# Antibody Fv designs against a Streptobacillus moniliformis helix-turn-helix protein

The target was a helix-turn-helix domain protein from Streptobacillus moniliformis, possibly just one domain of the full protein. Its site combined a lysine-rich N-terminal stretch, the adjoining helix, a central loop and parts of the later helices.

Target sequence: MKKSSNFKFRLKEALKIKNISQRMLALQTNLAPATIANYLNGRNSAKYENIEKISKVLNVDPQWLDGYDVPFSNLYANYSFTAEEKKYLDNWLNTNQLYFDSLNITSIDKENLKQAMIESFIRSLKNKDK

Starting Fv: VH: EVQLQQSGAELVKPGASVKLSCTASGFDLAFWFMHWVKQRPEQGLEWIGRILLVVGDLKYDPKFQGKATITADTSSNTAYLQLSSLTSEDTAVYYCARGLTMEYWGQGTTLTVSS VL: DIVLTQSQKFMSTSVGDRVSVTCKASQNVDDFLAWYQQKPGQSPKALIYSASNRYSGVPDRFTGSGSGTDFTLTISNVQSEDLAEYFCQQLYDSPLTFGGGTKLEIK

Computed backbone of the complex, before any changes:
């Protein structure tokens, strides 16, 4: 696997994308707030165990978070969509994004709901193939 | 093999709109950051914006908001850049690039806006 | 917007020389800086990520250094194929701005 970044940079970007604070990440990973802060300022490197904990909370691929040139998410990256299935997924995400933006819920809950819907969609496609 | 194949050169009139395409092969576009970059002679490279479809992340340089619209179509594995209300200032080469750190680049599309 | 200044727009050198291309950021960008090479008629090619790390396949005569606001791309033992324009880019904050470029000419 090729690297194109590092954990510090990927963590900073992932927090921005997911709209989650350092404090909330520390809480949800059961890591000390100082541990998260030291990852972001580069004072400490993370053992893979903590990269995995953080990646699960942020719902990103742990190898992506560690700076490797891999897909952002491991949730459905290994599923091979047909062109028709990709069209349905794209329409579904675009249609539901406006609805989710209208809900008065946290960014974390919004993201978790989107991931749950994508996961359910993928399972539905896999079951049809069987 | 990772490839980004961009659409062919465009010659358009001022005031029109154009939609440039960037078709990905060797990877699923939905799971990768896709960027658009403008290059004019003597003015260097200008980042337009990026999309990460799987989470709905869409960001623009403010100076391109209202001018540029970035979309993607997972069924055709293609990213798009639409430019509206074209002027001579939009004459440029437009690149797509993949990855958070823009490690893979398309071949570029030349857009000429001329009356 | 974070402004990246490449103070030398043109540099002329000879094969075998050592040349340094500078990039100065208007604010701290940590080590979130990339370098690109664009040969005439080609698209940009990524050379350096995180200020100092070469991408796979990039010759080791290309060396990135710096952090914070001051960055340097050094090309040792310059080759004729290094004729290109070199750009820095900050990835610290949106918009992800580029430097103005430095054209390297080989005598």
């Amino acid at each position: 696997m090729k690297k194109s970044s590092n954990f510090k940079f990927r963590l900073k970007e992932a927090l921005k994308i997911k709209n989650i604070s350092q404090r909330m990440l520390a809480l949800q990973t059961n890591l000390a707030p100082a541990t998260i802060a030291n990852y972001l300022n580069g004072r400490n490197s993370a053992k893979y165990e903590n990269i995995e904990k953080i990646s699960k909370v942020l719902n990103v691929d742990p190898q992506w978070l560690d700076g490797y040139d891999v897909p952002f998410s491991n949730l459905y990256a290994n599923y091979s969509f047909t062109a028709e299935e990709k069209k349905y997924l794209d329409n579904w995400l675009n249609t539901n994004q406006l609805y989710f933006d209208s809900l008065n819920i946290t960014s974390i809950d919004k993201e978790n709901l989107k991931q749950a819907m994508i996961e359910s969609f993928i399972r539905s496609l896999k079951n049809k193939d069987k | 093999e990772v490839q980004l194949q961009q659409s062919g050169a465009e010659l358009v009139k001022p005031g029109a709109s154009v939609k440039l395409s960037c078709t990905a092969s060797g990877f699923d576009l939905a799971f990768w950051f896709m960027h658009w970059v403008k290059q004019r002679p003597e003015q260097g490279l200008e980042w337009i914006g990026r999309i990460l479809l799987v989470v709905g992340d869409l960001k623009y340089d403010p100076k391109f908001q209202g001018k540029a619209t970035i979309t993607a179509d997972t069924s055709s594995n293609t990213a798009y850049l639409q430019l509206s209300s074209l002027t001579s200032e939009d004459t440029a080469v437009y690149y797509c690039a993949r990855g958070l750190t823009m490690e893979y680049w398309g071949q570029g599309t030349t857009l000429t806006v001329s009356s | 917007d974070i402004v990246l200044t490449q103070s030398q727009k043109f540099m002329s050198t000879s094969v075998g020389d050592r040349v340094s291309v500078t990039c100065k950021a208007s604010q701290n960008v940590d080590d979130f800086l990339a370098w690109y090479q664009q040969k005439p008629g080609q698209s940009p090619k990524a050379l350096i990520y995180s200020a100092s790390n070469r991408y796979s396949g990039v010759p080791d005569r290309f060396t990135g250094s710096g952090s914070g606001t001051d960055f340097t791309l050094t090309i040792s033992n310059v080759q004729s194929e290094d004729l290109a324009e070199y750009f820095c880019q900050q990835l610290y904050d949106s918009p992800l701005t580029f430097g103005g470029g430095t054209k390297l000419e080989i005598k």

All structures and binding effects here were computed, and none was measured in a laboratory. Numbering runs sequentially along each chain, without an antibody numbering scheme. Each design was built on and compared with the reference, meaning the best design up to that point.

## Heavy-chain L52M and light-chain Y49V

With heavy-chain L52M and light-chain Y49V, predicted binding was far weaker. Heavy-chain L52, in CDR-H2, had rested on target F72, while the light-chain framework residue Y49 lay against target K3, S4 and S5. Valine probably could not cover that stretch as a ring did, but the variant had no reliable pose and neither change was tested alone. Both were dropped.

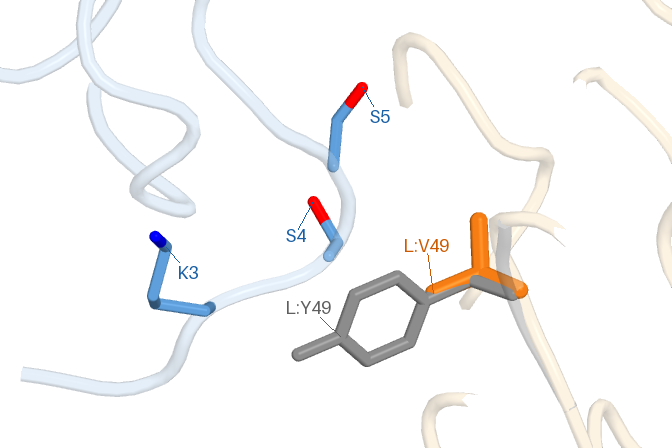
Light-chain Y49V, overlaid on the earlier pose near target K3, S4 and S5, with the old side chain gray, the new one orange and target residues blue. Throughout, dashed lines are the polar contacts of just the one model drawn; the text counts only contacts that most of the models share.

## Heavy-chain R98L

Heavy-chain R98L was predicted to be severely damaging and was discarded. This CDR-H3 arginine had formed a salt bridge with target D69, which leucine cannot do. No dependable pose emerged, but a plausible reading was that D69 needed a positive partner, especially with acidic heavy-chain E103 close by.

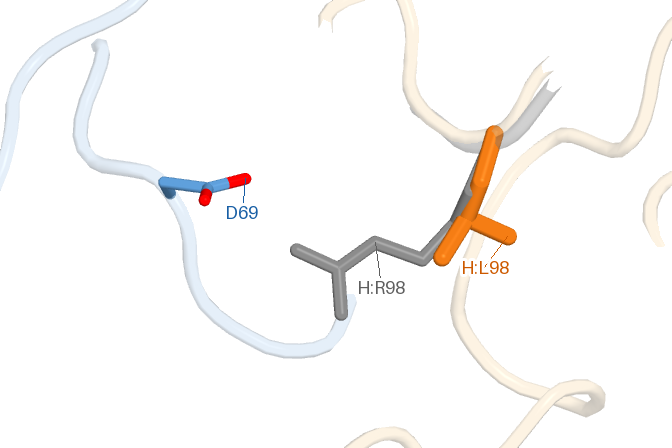
Heavy-chain R98L, overlaid on the earlier pose beside target D69.

## Heavy-chain W32Y

Heavy-chain W32Y improved the modelled interface and became the reference. The CDR-H1 tryptophan had contacted target D69, V70 and P71. Tyrosine kept V70 and P71, and neighbouring heavy-chain F31 picked up target S73. The smaller ring may have fitted this loop more comfortably while still offering a flat face to the proline.

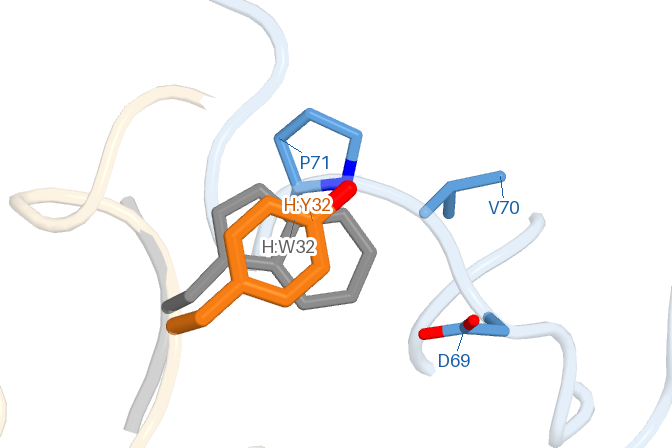
Heavy-chain W32Y with target D69, V70 and P71.

## Heavy-chain L53I and light-chain Y92E

The design with heavy-chain L53I and light-chain Y92E was expected to be a stronger binder, and both changes were kept. In CDR-L3, glutamate retained the backbone hydrogen bond to target K12 and replaced the tyrosine's packing on that lysine with a salt bridge. Heavy-chain position 53, in CDR-H2, had no consistent target contact before or after, and heavy-chain F31 lost target S73 again. The new charge pair was the likelier explanation, though it was not isolated.

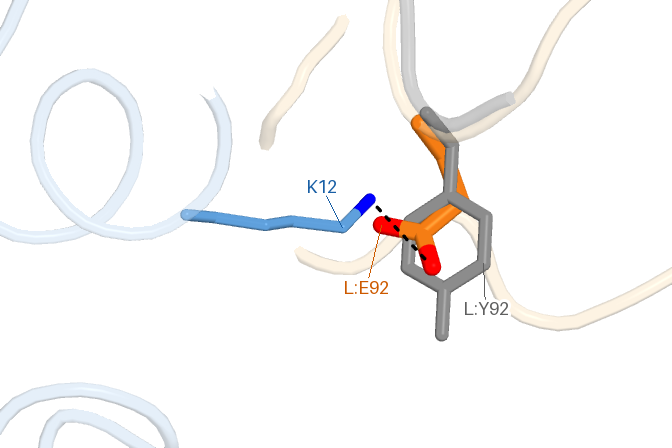
Light-chain Y92E with target K12.

## Heavy-chain T101S

Heavy-chain T101S left predicted binding essentially unchanged, so threonine stayed. Both residues hydrogen-bonded from CDR-H3 to the backbone of target S4, suggesting that the threonine's extra methyl group contributed little.

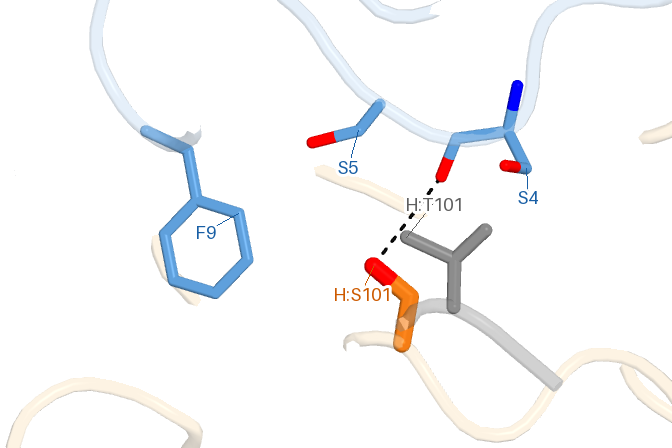
Heavy-chain T101S with target S4, S5 and F9.

## Heavy-chain V55I/D57H

Heavy-chain V55I/D57H, both in CDR-H2, was predicted to bind more tightly and became the reference. Valine had contacted target I17 and F72, whereas isoleucine contacted F72 and E111. Heavy-chain F33 also gained contact with F72. Position 57 only grazed target I17 as either residue. Better enclosure of the F72 ring or removal of a negative charge might have helped, but the contacts did not settle which.

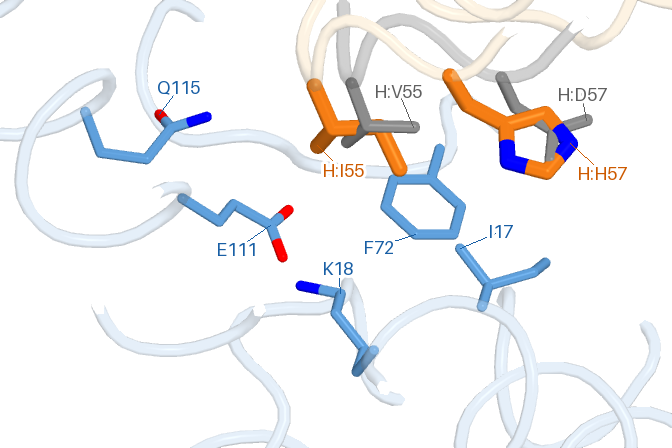
Heavy-chain V55I/D57H with target I17, K18, F72, E111 and Q115.

## Heavy-chain V54L

Heavy-chain V54L was predicted to be tolerated, without benefit, and was not kept. The CDR-H2 valine had packed against target Y76, while leucine merely brushed target F72, S73 and I118. That particular contact with Y76 therefore seemed dispensable.

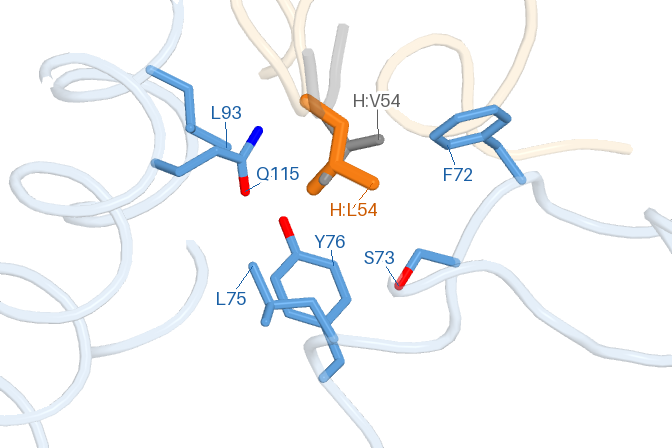
Heavy-chain V54L with target F72, S73, L75, Y76, L93 and Q115.

## Light-chain Y49N/S50Y

Light-chain Y49N/S50Y made the modelled interface deteriorate sharply and was rejected. Asparagine exchanged the tyrosine's packing along target K3, S4 and S5 for a hydrogen bond to the S4 backbone. In CDR-L2, the new Y50 hydrogen-bonded to target S5 and packed on S5 and F9, giving up the serine's bond to target N6.

Although heavy-chain V54 gained target I122, heavy-chain T101 and light-chain Y55 lost their contacts with target S4, and light-chain E92 lost its backbone bond to target K12. Moving the bulky ring by one position may have disturbed how the target's N-terminal stretch was seated.

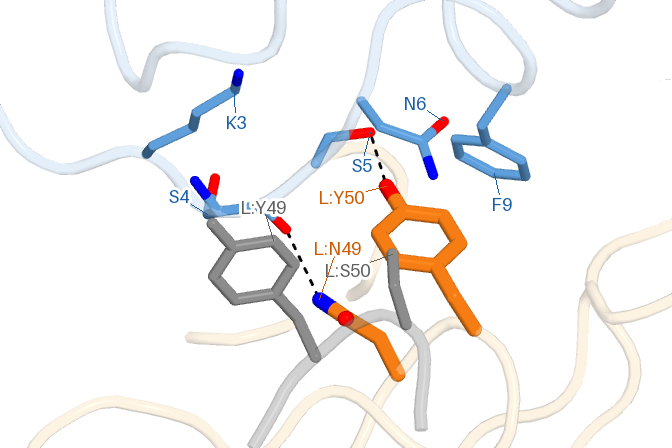
Light-chain Y49N/S50Y with target K3, S4, S5, N6 and F9.

## Heavy-chain Y32L/G56E

Heavy-chain Y32L/G56E was expected to be a much weaker binder, so the reference stood. Leucine kept target P71 but lost V70. In CDR-H2, where glycine had scarcely reached target K114, glutamate formed a salt bridge with it. Meanwhile, the heavy-chain framework residues T74 and S75 lost their contacts with target D90. The new bridge evidently did not compensate, and the cost could have come from losing either the aromatic ring or the glycine's flexibility.

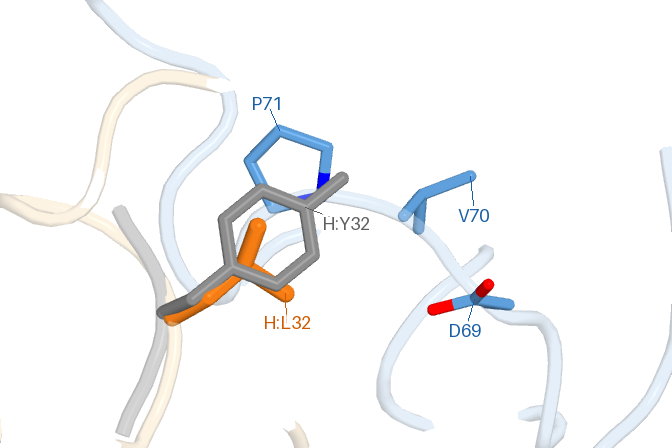
Heavy-chain Y32L with target D69, V70 and P71.

## Heavy-chain F33I and light-chain F32L

Heavy-chain F33I with light-chain F32L was predicted to bind far more weakly, and neither was retained. In CDR-H1, F33 had packed on target I17 and F72, but isoleucine only skimmed I17. In CDR-L1, F32 had covered target K8, F9 and K12, while leucine reached F9 alone.

Heavy-chain I55 gained target I17 and light-chain D30 bridged to target K12, but light-chain E92 lost its backbone bond to K12 and light-chain D93 its salt bridge to target K16. An aromatic face can support both lysine side chains and another ring, which may explain why leucine covered less.

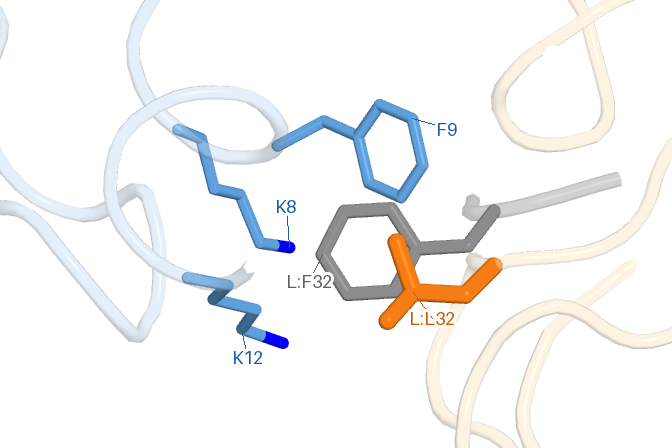
Light-chain F32L with target K8, F9 and K12.

## Heavy-chain T101E

Heavy-chain T101E was predicted to be advantageous and was carried forward. Glutamate gave up the hydrogen bond to the target S4 backbone, kept the packing on F9, packed on and hydrogen-bonded to S5, and formed a salt bridge with R10. Heavy-chain E103 gained a salt bridge and heavy-chain Y104 a hydrogen bond to target K2, while light-chain L91 gained a backbone bond to target K12. Since serine had made no real difference here, added reach and negative charge probably suited this basic patch.

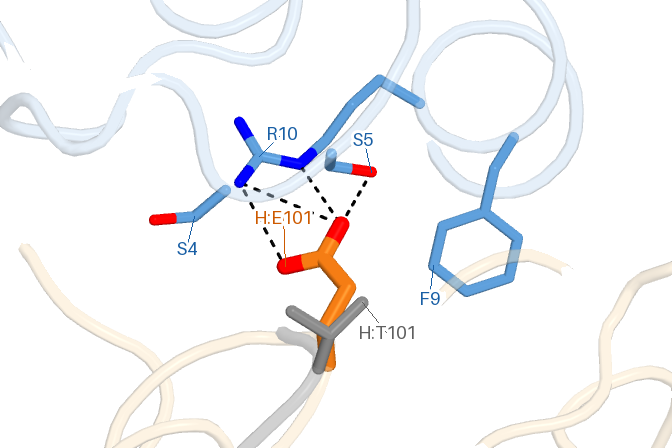
Heavy-chain T101E with target S4, S5, F9 and R10.

## Heavy-chain G56V

With heavy-chain G56V, predicted binding stayed about level, and glycine remained. Valine replaced a glancing contact with target K114 by packing on target L93, Q97 and I118, so the contacts did not explain the lack of gain. The result did suggest that glycine was not essential here.

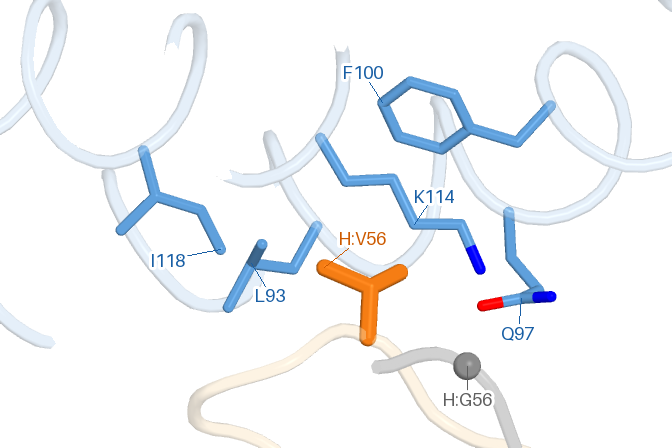
Heavy-chain G56V with target L93, Q97, F100, K114 and I118.

## Heavy-chain F33A

Heavy-chain F33A was predicted to be tolerated but was not adopted. Alanine lost the packing on target I17 and F72, and light-chain E92 lost its salt bridge to target K12. Heavy-chain L100 took up contact with I17 and heavy-chain F31 with target S73, perhaps compensating. This hinted that light-chain F32L had been the costlier half of the earlier pair, although alanine and isoleucine need not behave alike.

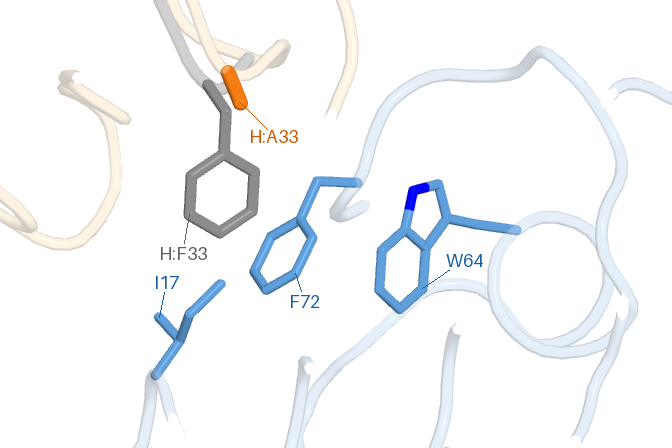
Heavy-chain F33A with target I17, W64 and F72.

## Heavy-chain R98Y and light-chain F32E

For heavy-chain R98Y with light-chain F32E, predicted binding was much weaker, and the pair was dropped. No trustworthy pose was obtained. The changes removed the arginine that paired with target D69 and the ring that covered target K8, F9 and K12. Both positions had featured in earlier large setbacks, so either change could have been responsible.

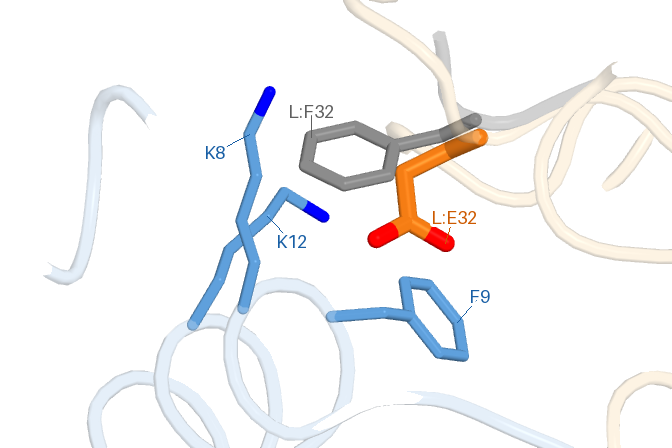
Light-chain F32E, overlaid on the earlier pose near target K8, F9 and K12.

## Heavy-chain I55V

Heavy-chain I55V left the modelled interface about as good as before, and isoleucine stayed. The restored valine still packed on target F72 and added a backbone hydrogen bond to target K114. This suggested that heavy-chain D57H had mattered more in the earlier V55I/D57H gain, though the background had since changed and the histidine's contacts offered no explanation.

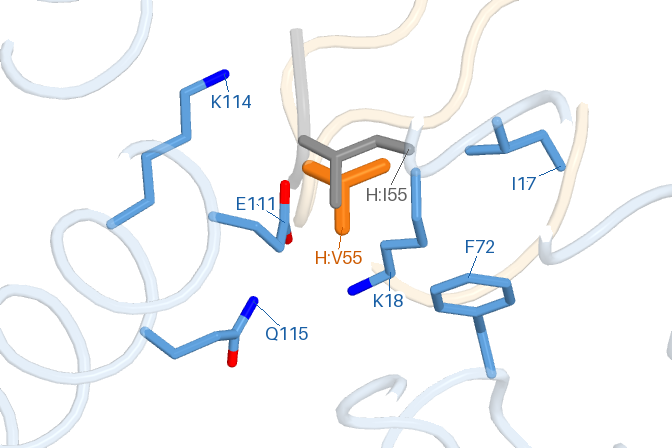
Heavy-chain I55V with target I17, K18, F72, E111, K114 and Q115.

## The final design and what the target wanted

The best design carried heavy-chain W32Y/L53I/V55I/D57H/T101E and light-chain Y92E. It had a confidently modelled interface and was predicted to bind far more tightly than the starting Fv.

Final Fv: VH: EVQLQQSGAELVKPGASVKLSCTASGFDLAFYFMHWVKQRPEQGLEWIGRILIVIGHLKYDPKFQGKATITADTSSNTAYLQLSSLTSEDTAVYYCARGLEMEYWGQGTTLTVSS VL: DIVLTQSQKFMSTSVGDRVSVTCKASQNVDDFLAWYQQKPGQSPKALIYSASNRYSGVPDRFTGSGSGTDFTLTISNVQSEDLAEYFCQQLEDSPLTFGGGTKLEIK

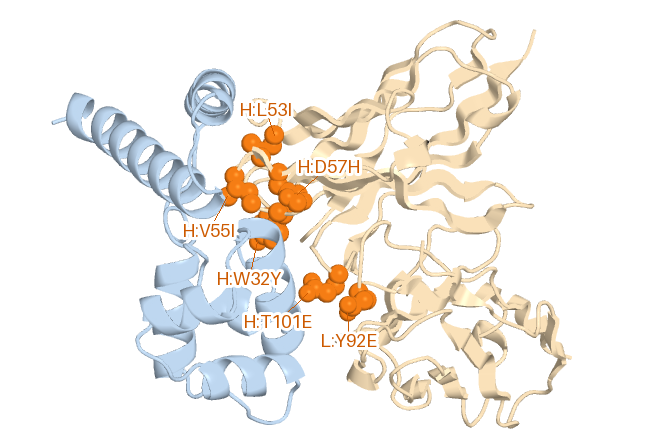
The final complex, with the target pale blue, the binder pale orange and side chains that differ from the start as orange spheres.

The predictions favored acidic side chains facing the target's basic N-terminal region: heavy-chain E101 at R10 and light-chain E92 at K12, alongside heavy-chain E103 at K2 and light-chain D30 and D31 at K8 and D93 at K16. Acidic target positions took arginines, with heavy-chain R98 at D69 and the unvaried heavy-chain R50 at E13.

They also favored aromatic rings at light-chain 32 over target K8, F9 and K12, at light-chain 49 along target S4 and S5, and at heavy-chain 32 against target V70 and P71, where tyrosine outperformed tryptophan. The case against non-aromatic residues at these positions rested on paired changes. Heavy-chain F31, L52 and L100 supplied further hydrophobic packing, while heavy-chain 33 and 54 to 56 accepted the nonpolar single changes tried, without gain.

The clearest thing to avoid was replacing heavy-chain R98. Beyond that, the predictions argued against giving up those rings or established hydrogen bonds merely to gain a new contact elsewhere.